The target is a WYL domain-containing protein from Pseudomonadota, or possibly one domain of it: MQIITAIENKQLLSLTYKGLHRTVEPHAVGRSSTGNDVLRCYQITGAHTESGHDWNILTVAKIENLALTGQNFMAAQPDYKRGDKGMVTIYAEL

The starting binder is a nanobody (VHH): QVQLVESGGGSVQAGGSLRLSCAASGSYFILSAMAWFRQAPGKGREGVAVITAKGTTYDAVKGRFTISQDNAKNTLYLQMNSLKPEDTAMYYCAAVKIYDRYGNLLSESAYDYWGQGTQVTVSS

Folding the sequences together gives this model.
């Protein structure tokens, strides 16, 4: 529910991934070609595992402590494109 | 995958109230709709209430039942008030990742994931 709600309403999500707390703009959620549910998001705050990369694709099953923040973002990032090529099925997208 | 477990069923006298819970695990975060269904003995399974990720609700039991959710607990609720003997049924939680926006969310065919059910018995 929360990921779909956040995409539909442009809400920031707080979450923990690979042990690092993050605040993200969720842009798309769907199923990858390997059968995993994945989240395309733009990281606003928190640590990165790779320097200089604010765009992330997260495996939904590995997300911990996910919450709606009550904060909104106004629009998709300028470089965002609908129809995420990493997803064979898109459940929701900006 | 999503696993759904209902609880809160039981026996109550007519006019009473019960609150059903549906605990969800697995891919709860990506569900776009959830619903309560019921099946009385000798009858088909019928939709009772629906909630969408956009917050839209539908209620087939005109003001007596209220669907709600607690996202912090990944839990769906059904508050049942003014219970009648005709409300006696097995109650099921259901969920889906993608639904047809033109489809009927009170139809069991709209849902991919189902709980085991919890019995509600209303005596006169």
């Amino acid at each position: 529910m929360q990921i779909i709600t956040a995409i539909e309403n442009k809400q920031l999500l707080s979450l923990t991934y690979k042990g690092l707390h993050r605040t993200v703009e969720p842009h798309a959620v769907g199923r990858s070609s390997t059968g995993n549910d994945v989240l395309r998001c733009y990281q606003i705050t928190g640590a990165h595992t790779e320097s200089g990369h604010d765009w992330n694709i997260l495996t939904v099953a590995k997300i911990e402590n996910l919450a709606l923040t009550g904060q909104n973002f106004m629009a998709a990032q300028p470089d965002y494109k609908r129809g995420d090529k990493g997803m064979v099925t898109i459940y929701a997208e900006l | 995958q999503v696993q759904l477990v209902e609880s809160g069923g039981g026996s109550v006298q007519a006019g009473g109230s019960l609150r059903l819970s549906c605990a969800a695990s697995g891919s709860y975060f990506i569900l776009s709709a959830m619903a309560w269904f019921r099946q009385a003995p000798g009858k088909g399974r019928e939709g009772v209430a629906v909630i969408t990720a956009k917050g839209t609700t539908y209620d087939a039991v005109k003001g007596r039942f209220t669907i709600s959710q607690d996202n912090a607990k990944n839990t769906l609720y059904l508050q049942m008030n003014s219970l009648k003997p005709e409300d006696t049924a097995m109650y099921y939680c259901a969920a889906v990742k993608i639904y047809d926006r033109y489809g009927n969310l009170l139809s069991e065919s709209a849902y991919d994931y189902w709980g085991q059910g919890t019995q509600v018995t209303v005596s006169s």

The site centres on the target's N-terminus, where M1 leads into a helix carrying Q2, I3, I4, T5 and E8, with D37, V60, L66 and Y91 nearby. In the binder's CDR1, Y28, F29 and L31 form backbone hydrogen bonds with the start of the target chain. CDR2 meets the helix, and CDR3 reaches target D37 and Y91. Numbering is sequential along each chain and follows no antibody scheme.

All structures here are computed, so read every effect on binding as a prediction.

## Step 1: K97->N

Binder K97, in CDR3, forms a salt bridge with target D37 and rests against target Y91. With asparagine in its place, the modelled interaction gets weaker, and the starting design is kept. The variant has no reliable pose, but a short, neutral side chain probably cannot replace lysine's reach and charge.

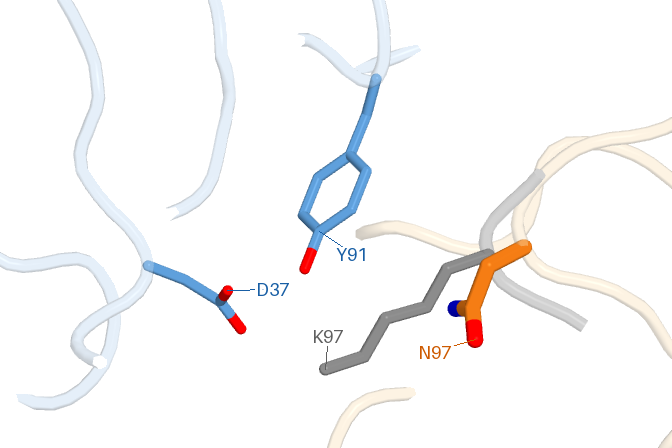
Binder K97->N beside target D37 and Y91, with the old side chain gray, the new one orange and target residues blue. Each close-up shows one of several predicted models, with close polar atoms joined by dashes; the discussion ignores those that don't recur across predictions.

## Step 2: S32->A

Binder S32, in CDR1, only grazes target M1 and I4. Changing it to alanine strengthens the modelled interaction, making this the best design so far. A32 makes the same faint contacts, so they do not explain the gain. Shedding a hydroxyl may help beside two nonpolar side chains.

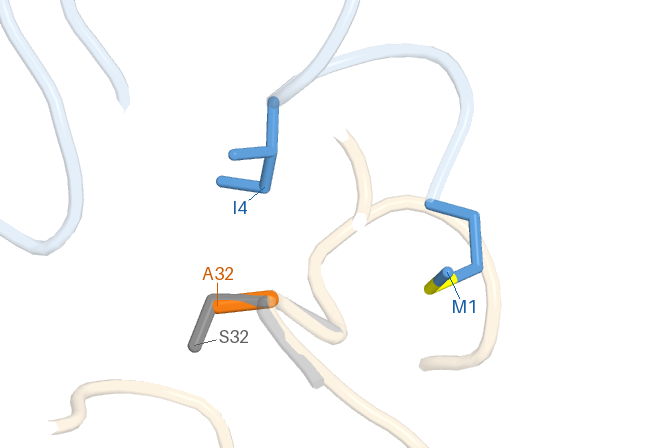
Binder S32->A beside target M1 and I4.

## Step 3: L31->I

Binder L31 lies against target M1, and their backbones share a hydrogen bond. Isoleucine here makes the modelled interaction much weaker, so L31 stays. No dependable pose emerges. Isoleucine branches closer to the backbone than leucine, which may fit poorly among the loop's current neighbours.

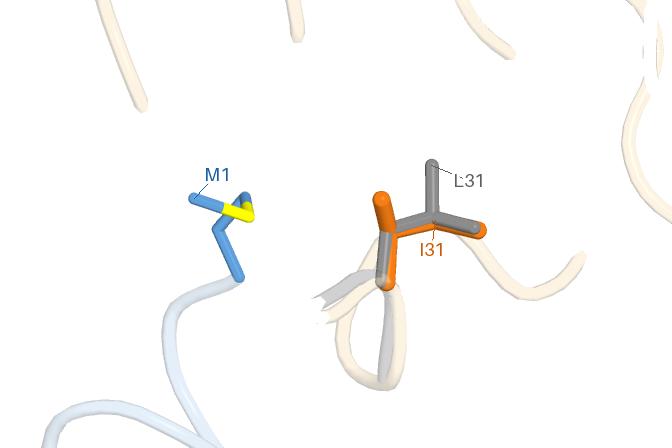
Binder L31->I beside target M1.

## Step 4: L31->Y, A32->V, T52->W

Binder L31 contacts target M1, A32 brushes target M1 and I4, and T52 in CDR2 just reaches that same methionine. Together, the mutations weaken the modelled interaction sharply, and none is kept. The binder cannot be placed with confidence. All three side chains grow, so crowding is plausible, though no single mutation can be blamed.

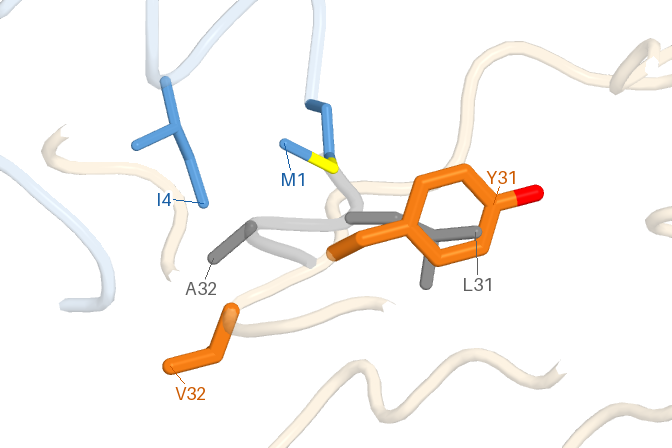
Binder L31->Y and A32->V beside target M1 and I4.

## Step 5: F29->L, I30->V, L31->I

In the best design so far, binder F29 sits against target Q2, I3, V60 and L66. Binder I30 touches target I3, D37, V60 and Y91, while L31 holds target M1. The modelled interaction gets stronger, and all three mutations are carried forward.

L29 keeps the same packing partners and the backbone bonds to target M1 and I3, but loses the bond to Q2. V30 touches only target V60 and Y91. I31 rests on target M1 without the backbone bond, and binder M34 now meets M1 too.

Smaller side chains at 29 and 30 may let the loop settle in a way that accommodates I31. The mutation that hurts alone in step 3 is acceptable here, so its effect depends on its neighbours.

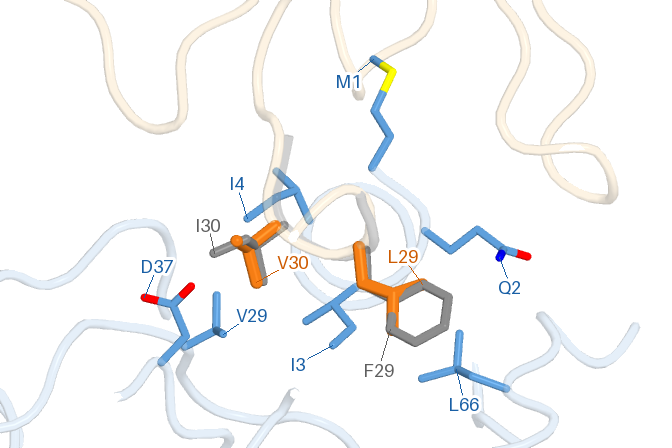
Binder F29->L and I30->V among target M1, Q2, I3, I4, V29, D37 and L66.

## Step 6: Y28->F, L29->I, A53->L

Binder Y28 has a backbone bond to target M1, and L29 nestles among target Q2, I3, V60 and L66. In CDR2, A53 touches target I4 and hydrogen bonds through its backbone to target T5. The result is a much weaker modelled interaction, and the set is dropped. With no trustworthy pose, the cause is uncertain: altered branching at 29, bulk at 53 or the lost hydroxyl at 28 could each contribute.

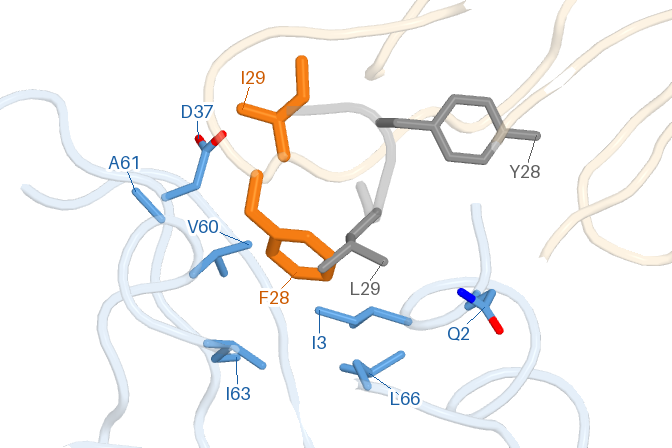
Binder L29->I and Y28->F overlaid on the earlier pose, near target Q2, I3, D37, V60 and L66.

## Step 7: Y28->W

At this point, binder Y28 contributes only its backbone bond to target M1. With tryptophan, the modelled interaction gets stronger, and this becomes the best design so far. W28 keeps that bond, lies against M1 and adds a hydrogen bond to target Q2, while binder M34 loses its M1 contact. The larger ring probably covers the methionine well enough to outweigh that loss.

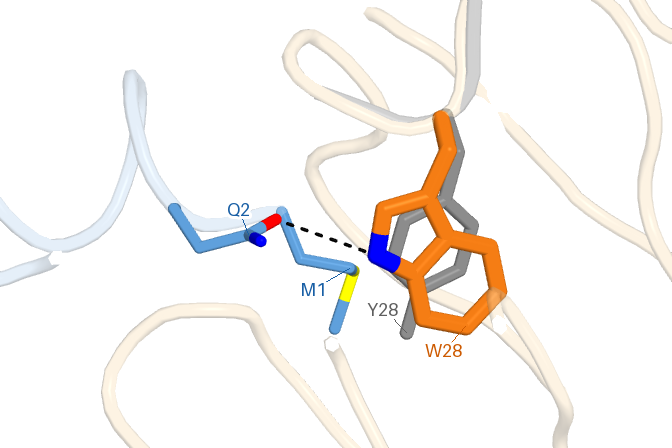
Binder Y28->W beside target M1 and Q2.

## Step 8: A32->V, A53->S, K54->R

Binder A32 now rests on target I4, A53 contacts target M1, I4 and T5, and K54 forms a salt bridge with target E8. These mutations leave the modelled interaction far weaker and are discarded.

V32 still touches target I4, and R54 keeps the salt bridge. S53 loses target M1 but gains a hydrogen bond to E8. Such modest changes do not explain so large a drop, although valine may crowd position 32.

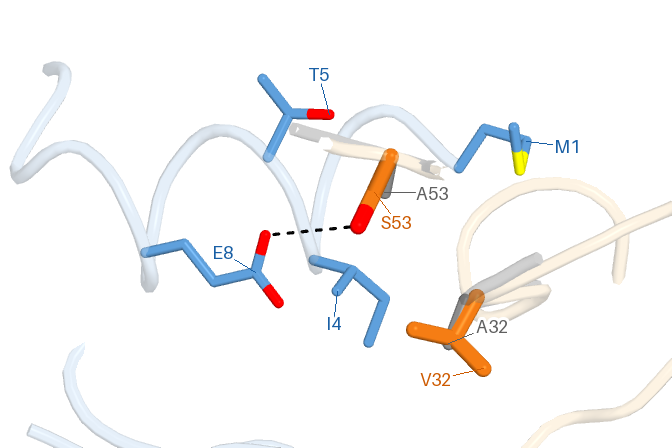
Binder A53->S and A32->V near target M1, I4, T5 and E8.

## Step 9: D100->S

Binder D100, in CDR3, has no lasting contact with the target. Serine leaves the modelled interaction essentially unchanged, and D100 is retained. S100 makes no steady contact either, which probably explains why removing the charge matters so little.

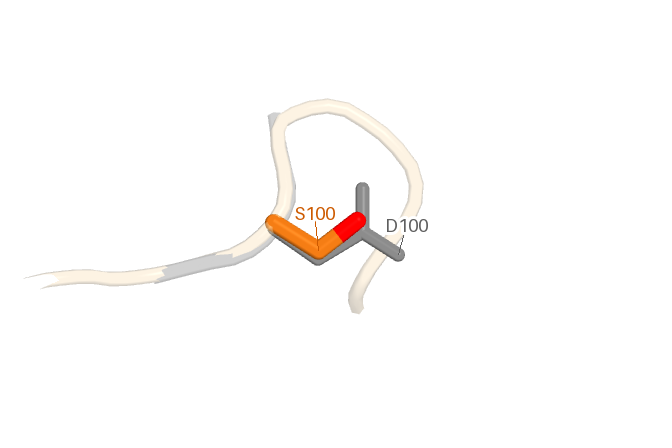
Binder D100->S, with no target residue close enough to draw.

## Step 10: A32->T

Binder A32 presents its methyl group to target I4. On mutation to threonine, the modelled interaction weakens greatly, so alanine stays. There is no reliable pose to inspect, but threonine adds both a branch and a hydroxyl where space may be tight and the surroundings nonpolar.

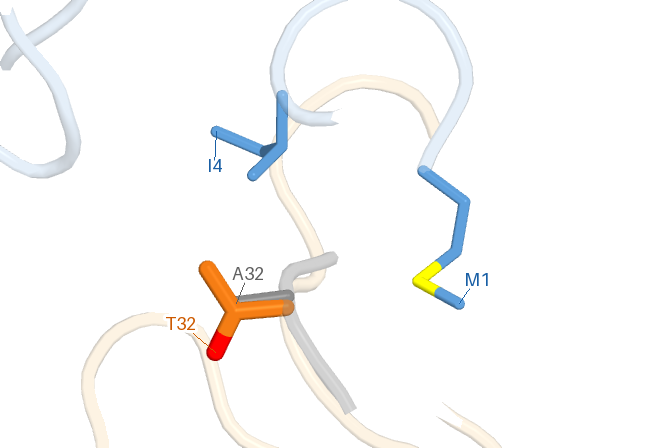
Binder A32->T beside target M1 and I4.

## Step 11: A32->F

The same binder alanine, against target I4, now becomes phenylalanine. The modelled interaction is far weaker, and A32 is kept. Despite its size, F32 only skims target M1 and I4. The ring probably cannot fit where the methyl does, suggesting that being hydrophobic is not enough here.

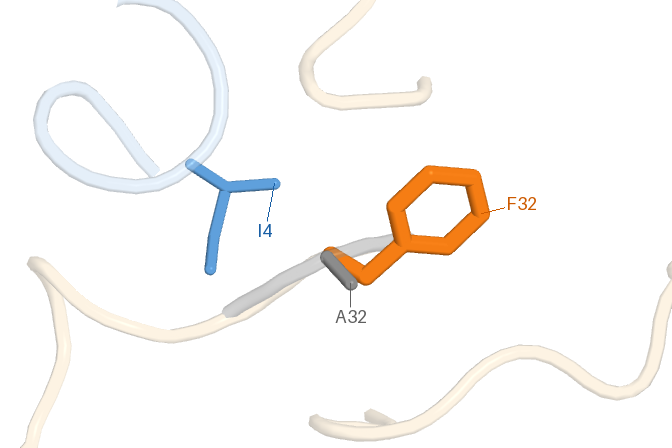
Binder A32->F beside target I4.

## Step 12: V30->L

Binder V30 sits against target V60 and Y91. Lengthening it to leucine makes the modelled interaction much weaker, so valine remains. L30 keeps both partners and adds target D37, but binder L29 loses its contact with target V60. The longer side chain may gain its contact by displacing its neighbour.

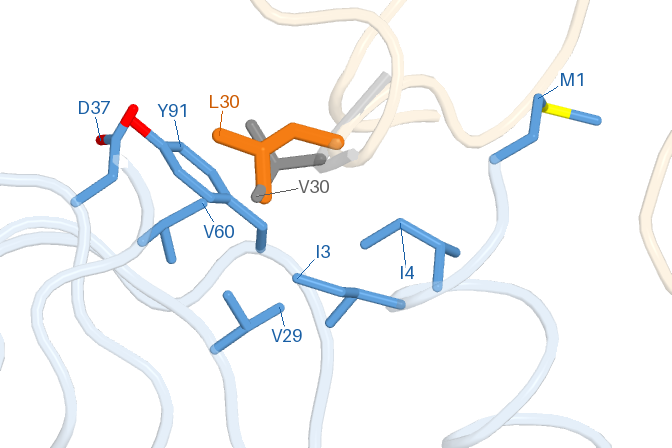
Binder V30->L among target M1, I3, I4, V29, D37, V60 and Y91.

## Step 13: A32->D, K97->H, I98->S

Binder A32 touches target I4, K97 pairs with target D37, and both K97 and I98 lean on target Y91. A far weaker modelled interaction follows, and the mutations are left behind. The pose is uncertain, and each change has a possible cost: aspartate puts charge beside a nonpolar residue, histidine is mostly neutral, and serine offers little surface for packing.

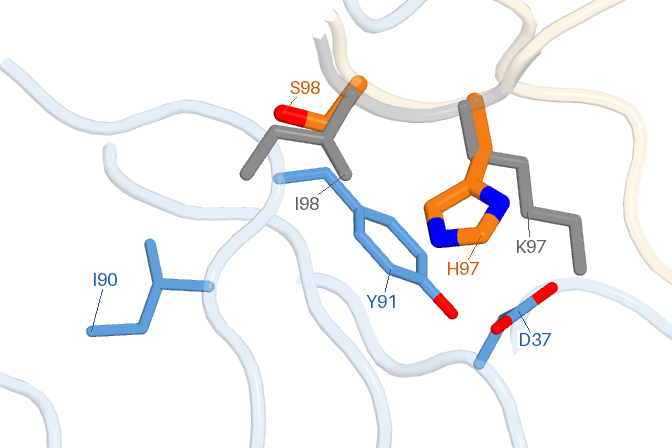
Binder K97->H and I98->S overlaid on the earlier pose, near target D37, I90 and Y91.

## Step 14: I31->R

In the best design so far, binder I31 both touches target M1 and shares a backbone bond with it. Arginine weakens the modelled interaction severely and is not adopted. No convincing pose is found. A long, charged side chain is probably a poor substitute for a compact, nonpolar one against methionine.

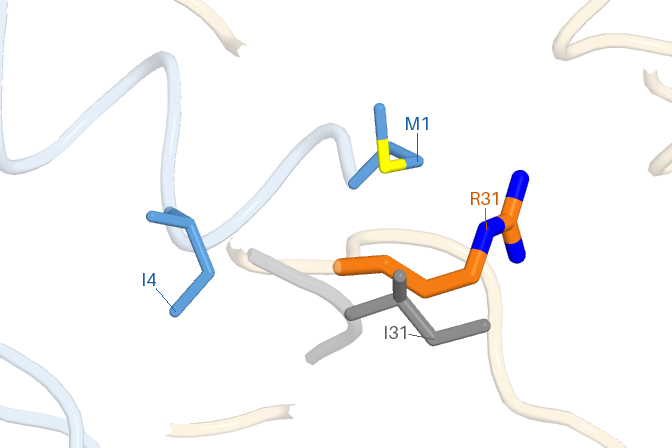
Binder I31->R overlaid on the earlier pose, near target M1 and I4.

## Step 15: V30->T, A32->L, T52->A

Binder V30 contacts target V60 and Y91, A32 meets target I4, and T52 grazes target M1. With all three changed, the modelled interaction gets much weaker, and the best design so far stands. The variant lacks a dependable pose. Bulk at 32 would agree with steps 10 and 11, but polarity at 30 or trimming at 52 may also matter.

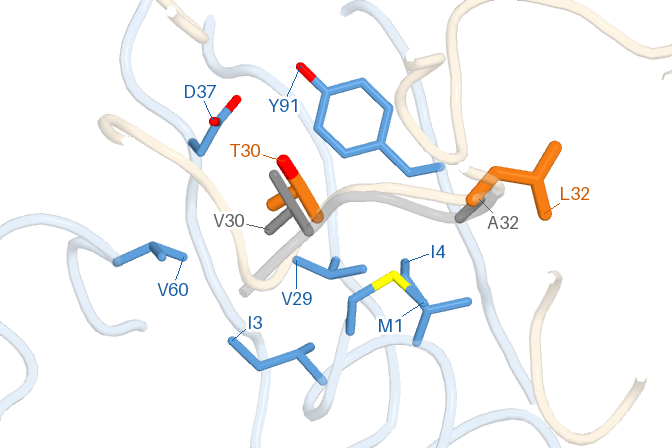
Binder V30->T and A32->L overlaid on the earlier pose, near target M1, I3, I4, V60 and Y91.

## Step 16: I31->S

Binder I31, lying against target M1 and bonded to its backbone, becomes serine. The modelled interaction turns much weaker, so isoleucine stays. S31 preserves both kinds of contact, but binder W28 loses its hydrogen bond to target Q2. A larger nonpolar side chain at 31 may help hold the rest of the loop in place.

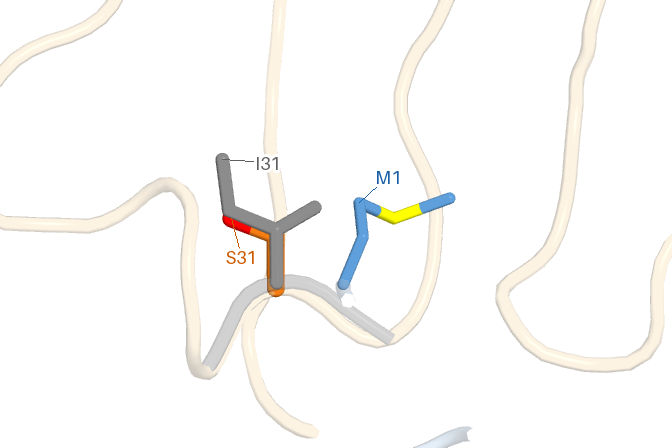
Binder I31->S beside target M1.

## The final design

The best design overall comes from step 7: QVQLVESGGGSVQAGGSLRLSCAASGSWLVIAAMAWFRQAPGKGREGVAVITAKGTTYDAVKGRFTISQDNAKNTLYLQMNSLKPEDTAMYYCAAVKIYDRYGNLLSESAYDYWGQGTQVTVSS

It carries Y28->W, F29->L, I30->V, L31->I and S32->A, all in CDR1. Its modelled interaction is much stronger than that of the starting design, and its interface is predicted with confidence.

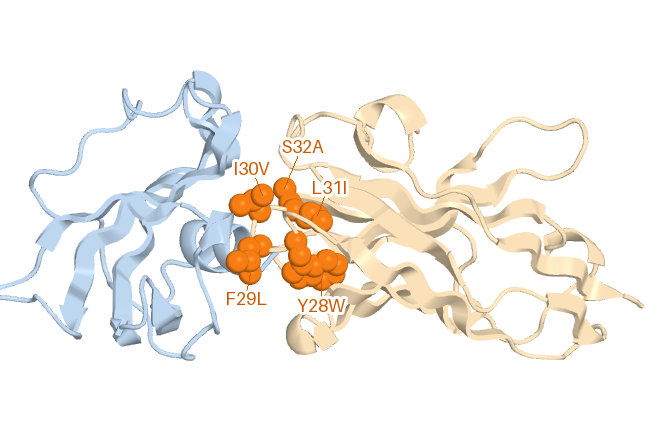
The final complex, with the target pale blue, the binder pale orange and the side chains that differ from the start as orange spheres.

## What this target wants

The predictions favor a CDR1 that pairs its backbone with target M1 and I3 and surrounds them with closely fitted nonpolar side chains. Tryptophan at binder position 28 covers target M1 and bonds to Q2. Leucine at 29, valine at 30 and isoleucine at 31 work as a set, and alanine is the best residue tried at 32, beside target I4.

Outside CDR1, the favored design keeps a small A53 against the target helix, I98 on target Y91, and lysines at 54 and 97 opposite target E8 and D37. Of these, only K97 is tested alone.

The predictions argue against anything larger than alanine at binder position 32, leucine in place of valine at 30, polar or charged residues at 31, and giving up the lysine at 97. Even conservative mutations in CDR1 are best judged together with their neighbours.